Substitutions in a nanobody directed at an Actinomycetes ester cyclase

Target, ester cyclase: MTQATELYDKWIRAWNGEMDLIDEIISPDFHFHPTNEESGEDYSGRDGVRKMITSSRTLFTPITFSIEIDPIIQGDLLAARWIGEGQYAGGFPGATAEPGTRVRFSAIDILRFKDGKFIEYWHNADDLTFMSSIGAVSFNG

Starting nanobody, numbered sequentially along the chain: QVQLQESGGGLVQAGGSLRLSCAASGSTDDIIWRGWYRQAPGKQREFVAISYLYLLNYAGSVKGRFTISRDNAKNTVYLQMNSLEPEDTAVYYCNVGKEGQQYWGQGTQVTVSA

The two are predicted to dock like this:
């Protein structure tokens, strides 16, 4: 198991609730590159990662993230595909699904690592599948 | 504690535009989501728009006409309302959430005349 692969395993463990790992695996200079600039979110540093994880996990009771496709590594970049699977907790404004509704969605992470820590993060999730499953969007005709 | 102050409401003719603002103060660094709800006379408060993490979502009745946005430096969330219709007449409430807590503004009146 490479050092980068071990780092990514800990990243997934942090997303599954082991928040103490963040100081070990995340650079203080960490920067997230959002796909939707209009959201205005800026997740920098270790506190940014904590907020990202906490905010996401609040939507579920429970959620488990698992690696679907093991990391592909080139140079200082890592890409991996994961599955989130669990139950909606309620509380997403505008959603119509009941708490307990089962959800399953996927995403690809791209992470840059340096000196045994992640320093940059790009993320693309199947947000449409997630939001549709909880009734937050509809494809009205 | 978070305090919210809405502004920008008023009277406008159908087809017109308004921009609502909601300034947040207090403990704002841990806000998870920011949004707008509205309540027309005799009706229940209803969802209008949300900004949650990097996700934006809208009620079907306003999609394509309303846009939520924000300015993090000013701790302010906006609702741009275009192509207003009389059915959009309501008190508009700013709403933000933290883990386990929600906060509401006092509301701003929007009235759309035919």

All structures and binding effects, however plausible, are predictions rather than measurements.

Design 1. As a result of W33I+Y52W, predicted affinity falls below that of the starting nanobody, which remains the template. Ile33 keeps the contact with target Pro93 and adds Leu59 and Phe92. Trp52 reaches target Asp127 and Phe130 but loses Tyr52's hydrogen bond to the Ser55 backbone. The binder shifts, breaking its Arg34 salt bridge to target Glu41, so the new packing may not repay the polar losses.

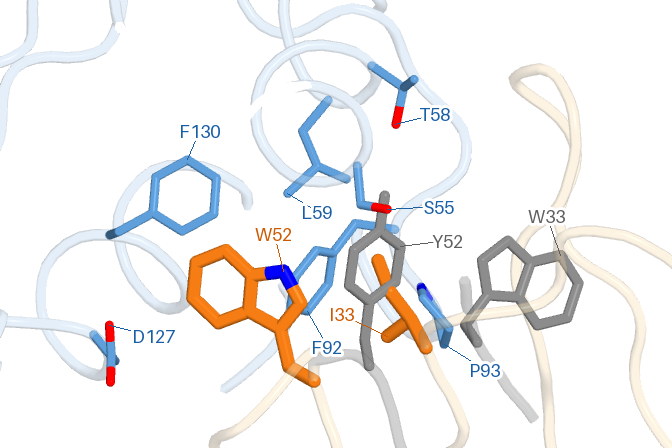
W33I+Y52W near target Leu59, Phe92 and Pro93, with old side chains gray, new ones orange and target residues blue. Here and below, any dashes link polar atoms that lie close in one sampled model; the text goes by what most predictions agree on, which may be fewer bonds.

Design 2. Swapping in I31L+L56A is predicted to leave a much weaker binder, with no reliable placement on the target. In the template's CDR1, Ile31 only grazes target Lys51, whereas Leu56 in CDR2 rests against Glu38 and Ser39. Alanine's short side chain plausibly forfeits that packing.

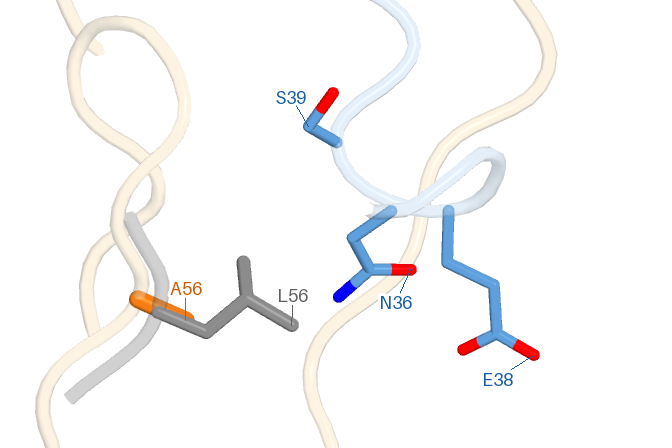
L56A beside target Asn36, Glu38 and Ser39.

Design 3. Following L55V+N57D, the modelled complex is far less stable and its geometry is uncertain. Template Leu55 contacts target Phe92 and Asp127, and Asn57 hydrogen-bonds to the Ala136 backbone. Valine has less reach, and aspartate lacks the amide's hydrogen-bond donor; either could matter.

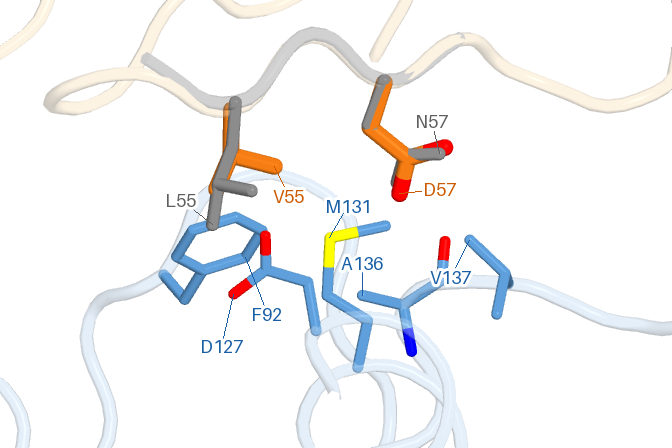
L55V+N57D laid onto the template's pose, near target Phe92, Asp127 and Ala136.

Design 4. With I31Y+L55Q, the binder's predicted grip loosens. Tyr31 finds no lasting partner. Gln55 trades leucine's packing against target Phe92 for hydrogen bonds to Asp127 and the Ala125 backbone. The binder moves, and its framework Phe47 leaves target Pro93 and Gly94, suggesting that the new bonds come at the expense of the wider fit.

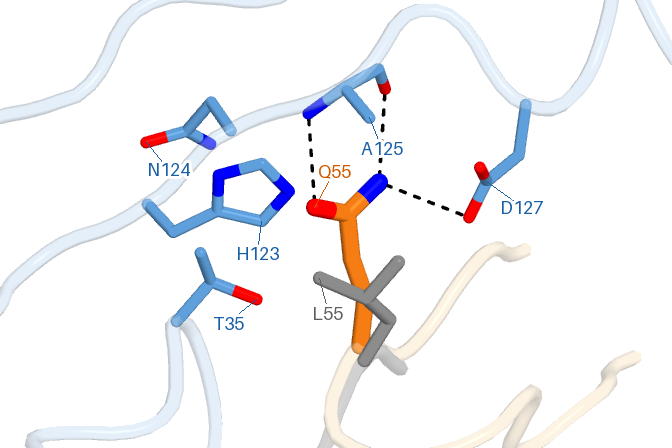
L55Q near target Asn124, Ala125 and Asp127, with the template laid onto the new pose.

Design 5. D30Q+L56H causes a large loss of predicted affinity, and the binder cannot be placed with confidence. Template Asp30 has no persistent target contact, so suspicion falls on His56, whose polar ring may fit poorly where leucine meets target Glu38 and Ser39.

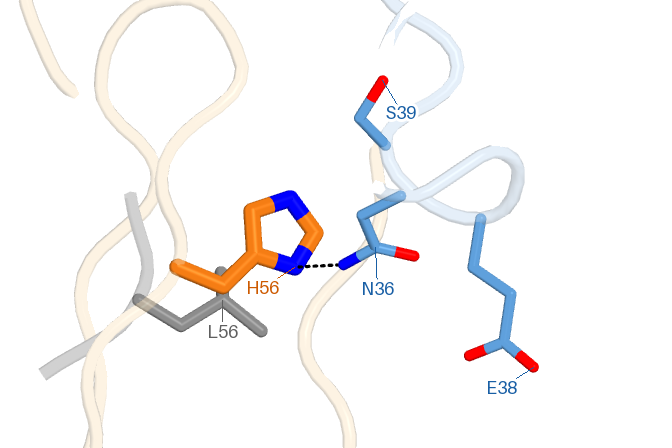
L56H beside target Asn36, Glu38 and Ser39.

Design 6. Introducing I32L+W33F is expected to give a weaker binder. Leu32 and Phe33 keep their predecessors' partners, target Ser55 and Pro93 respectively. Binder Tyr52, however, loses its hydrogen bond to the Ser55 backbone, hinting that even conservative CDR1 substitutions can disturb CDR2.

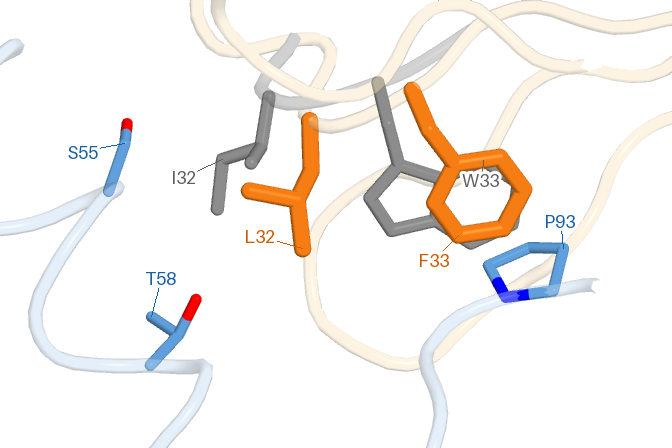
I32L+W33F near target Ser55, Thr58 and Pro93.

Design 7. After W33M+I50K, the complex is predicted to be much less stable, with no dependable binding mode. Template Trp33 and Ile50 both lie against target Pro93. Methionine removes a broad ring and lysine brings charge to a nonpolar patch, both potentially costly.

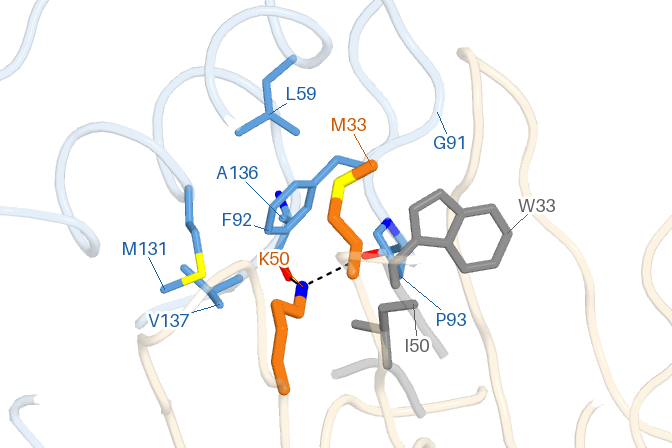
W33M+I50K near target Phe92, Pro93 and Met131.

Design 8. The binder is altered by W33Y+N57W, and its modelled grip loosens sharply, leaving its position unresolved. Tyrosine offers target Pro93 a smaller ring than Trp33 does. Tryptophan may be too bulky where binder Asn57 bonds to the target's Ala136 backbone.

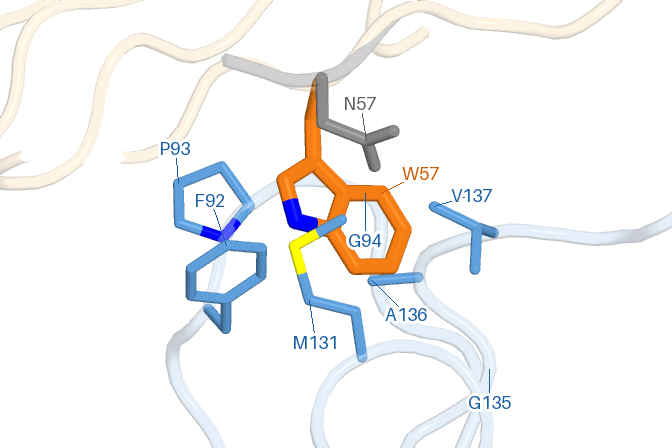
N57W laid onto the template's pose, near target Met131, Ala136 and Val137.

Design 9. With W33F+Y52S, much predicted affinity is lost and no convincing arrangement emerges. Phe33 still allows a defined complex in design 6, which points toward Ser52 without isolating it. Serine is probably too short to replace Tyr52, which covers target Leu59 and Phe92 while bonding to the Ser55 backbone.

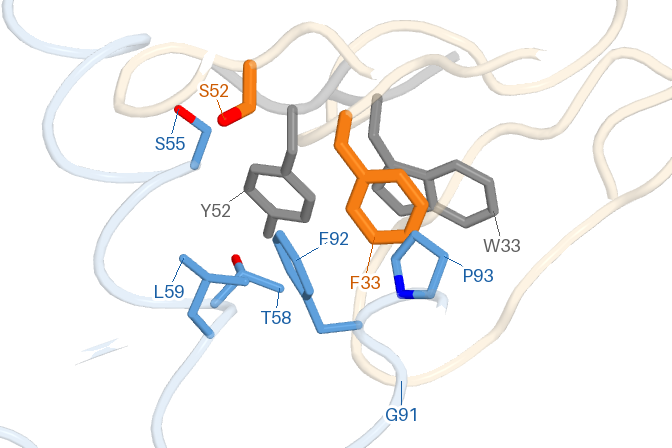
W33F+Y52S near target Ser55, Leu59, Phe92 and Pro93.

Design 10. Swapping in S51H+Y52K should, by prediction, leave a far weaker binder, whose placement is unreliable. Template Ser51 only brushes target Ser39. Lys52 again removes the aromatic ring and would put a charge beside hydrophobic target Leu59 and Phe92, although the bulk of His51 may also contribute.

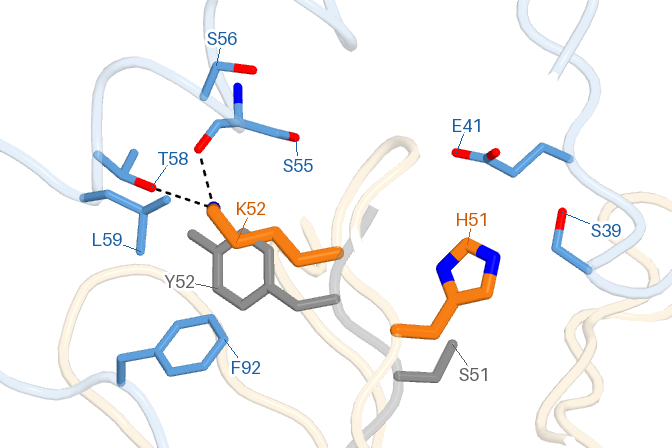
S51H+Y52K near target Ser39, Ser55, Leu59 and Phe92.

Design 11. Following L53Q+Y54F, the modelled complex is much more stable, and this design becomes the template. Where Leu53 only leans on target Ser55 and Ser56, Gln53 hydrogen-bonds to both and to the Met52 backbone; it also contacts Tyr43 and bonds through its own backbone to Ser39. Phe54 gives up tyrosine's hydrogen bonds to target His123 and Asp127, settling against Phe32, Pro34 and Tyr43 while its backbone bonds to Asn36. Each side chain appears better matched to its surroundings, one polar and one hydrophobic, but their contributions cannot be separated.

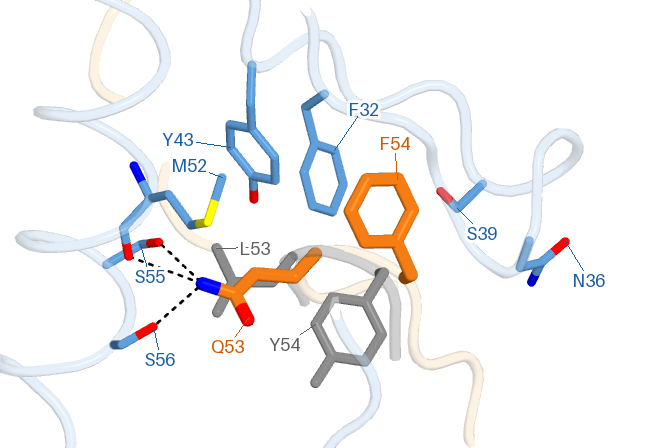
L53Q+Y54F among target Phe32, Tyr43, Met52, Ser55 and Ser56.

Design 12. With I32L+L55F, the predicted grip is greatly loosened relative to the new template. Leu32 keeps target Ser55 but loses Thr58. Phe55 retains target Met131 and exchanges Asp127 for Phe92 and Val137, while binder Asn57 loses Met131. These modest changes do not readily explain so large a decline.

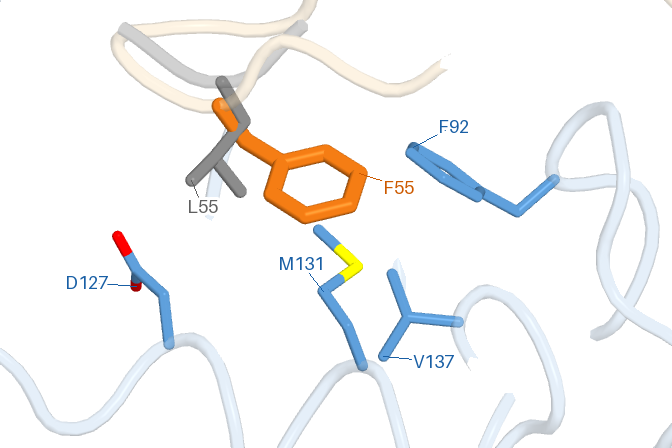
L55F near target Phe92, Asp127, Met131 and Val137.

Design 13. As a result of S51T+F54I, predicted affinity drops. Thr51, like serine, scarcely meets target Ser39. Ile54 keeps target Phe32 and the backbone bond to Asn36 but loses Pro34 and Tyr43, so a short, branched side chain may underfill this site. Binder Leu55 also loses target Met131.

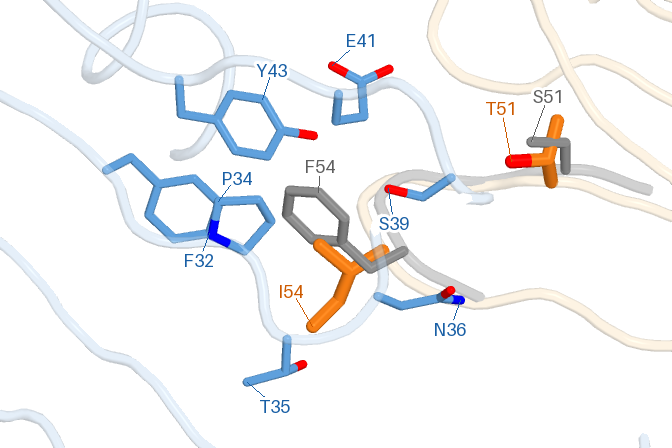
S51T+F54I near target Phe32, Pro34, Ser39 and Tyr43.

Design 14. Introducing R34G+Y52V is expected to yield a much weaker binder, and its position becomes uncertain. Glycine cannot form Arg34's salt bridge to target Glu41 and may make the binder's backbone more flexible. Valine lacks the ring and hydroxyl with which Tyr52 engages target Ser55, Leu59 and Phe92.

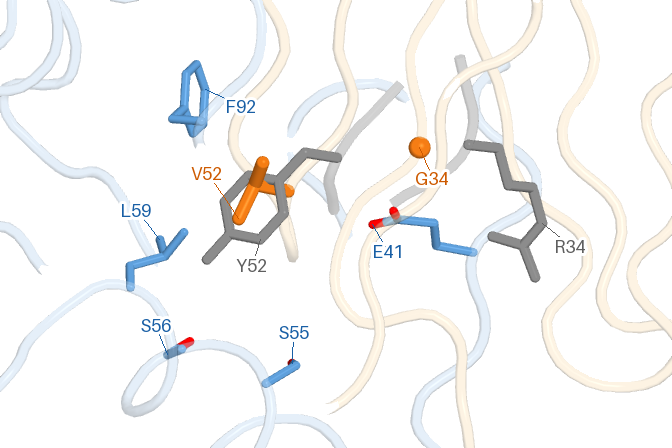
R34G+Y52V near target Glu41, Ser55, Leu59 and Phe92.

Design 15. After F54N+L55R, the computed complex is less stable. Asn54 leaves target Phe32, Pro34 and Tyr43 for Gly40 and a hydrogen bond to the Glu41 backbone. Arg55 forms a salt bridge with target Asp127 but loses Met131, and binder Gln53 loses its bonds to target Ser39 and Met52. The new polar contacts apparently fail to replace the hydrophobic packing.

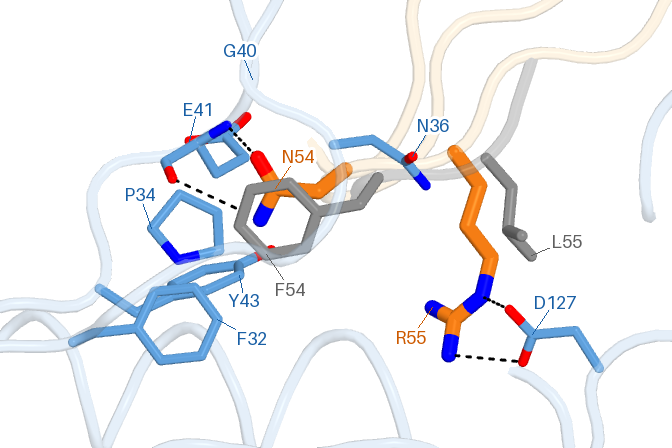
F54N+L55R near target Phe32, Glu41, Tyr43 and Asp127.

Design 16. The binder is altered by S51N+F54M, and its predicted grip tightens, so both substitutions are kept. Asn51 still only skims target Ser39. Long, flexible Met54 preserves phenylalanine's contacts with target Phe32, Pro34, Tyr43 and Asn36. Gln102 in the binder's CDR3 gains a hydrogen bond to the target's Gly91 backbone, while the binder's Arg34 salt bridge and Gln53 backbone bond to target Ser39 disappear. The contacts do not clearly explain the gain.

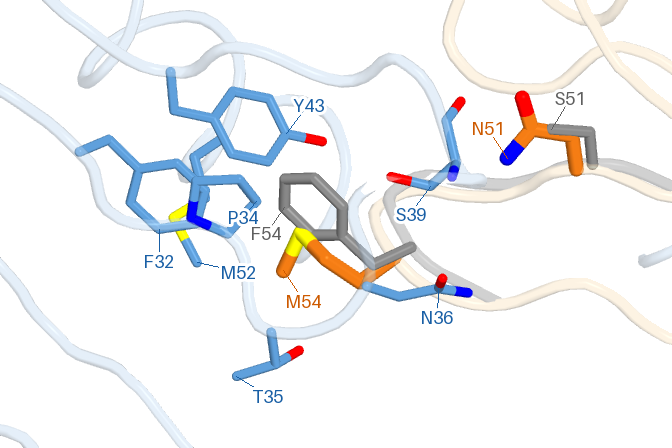
S51N+F54M near target Phe32, Pro34, Ser39 and Tyr43.

Design 16 is the best overall. It carries S51N+L53Q+F54M, with the original Tyr54 having passed through phenylalanine to methionine, and is predicted to bind far better than the starting nanobody, through a confidently modelled interface.

Final sequence: QVQLQESGGGLVQAGGSLRLSCAASGSTDDIIWRGWYRQAPGKQREFVAINYQMLLNYAGSVKGRFTISRDNAKNTVYLQMNSLEPEDTAVYYCNVGKEGQQYWGQGTQVTVSA

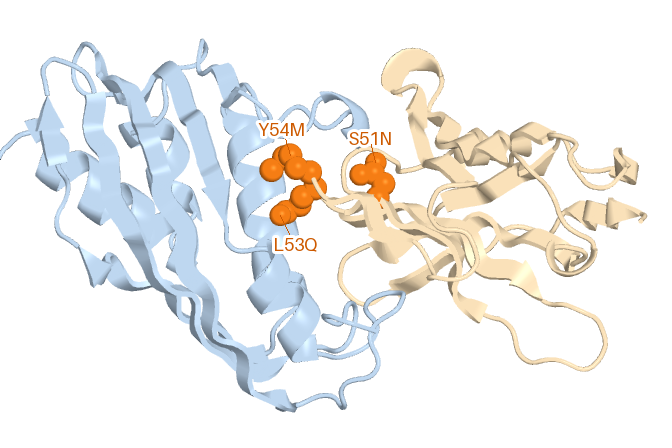
The final complex, with the target pale blue, the binder pale orange and side chains that differ from the start as orange spheres.

The predictions favor an interface centered on CDR2, although paired substitutions make each single-position preference an inference. Binder position 53 suits glutamine, which can hydrogen-bond to target Ser55, Ser56 and the Met52 backbone. Position 54 suits a hydrophobic side chain, methionine or phenylalanine, that spans target Phe32, Pro34 and Tyr43. Tyr52, Leu55, Leu56 and Asn57 are best retained, as are Trp33 and Ile50 over target Pro93 and Ile32 against Ser55 and Thr58. Framework Arg70 and Asn72, never varied, add bonds around target Gly40.

The predictions disfavor shortening binder residues 52 or 56, placing charge at 50 or 52, and putting polar side chains at 54 or 55, even where they gain a hydrogen bond or salt bridge.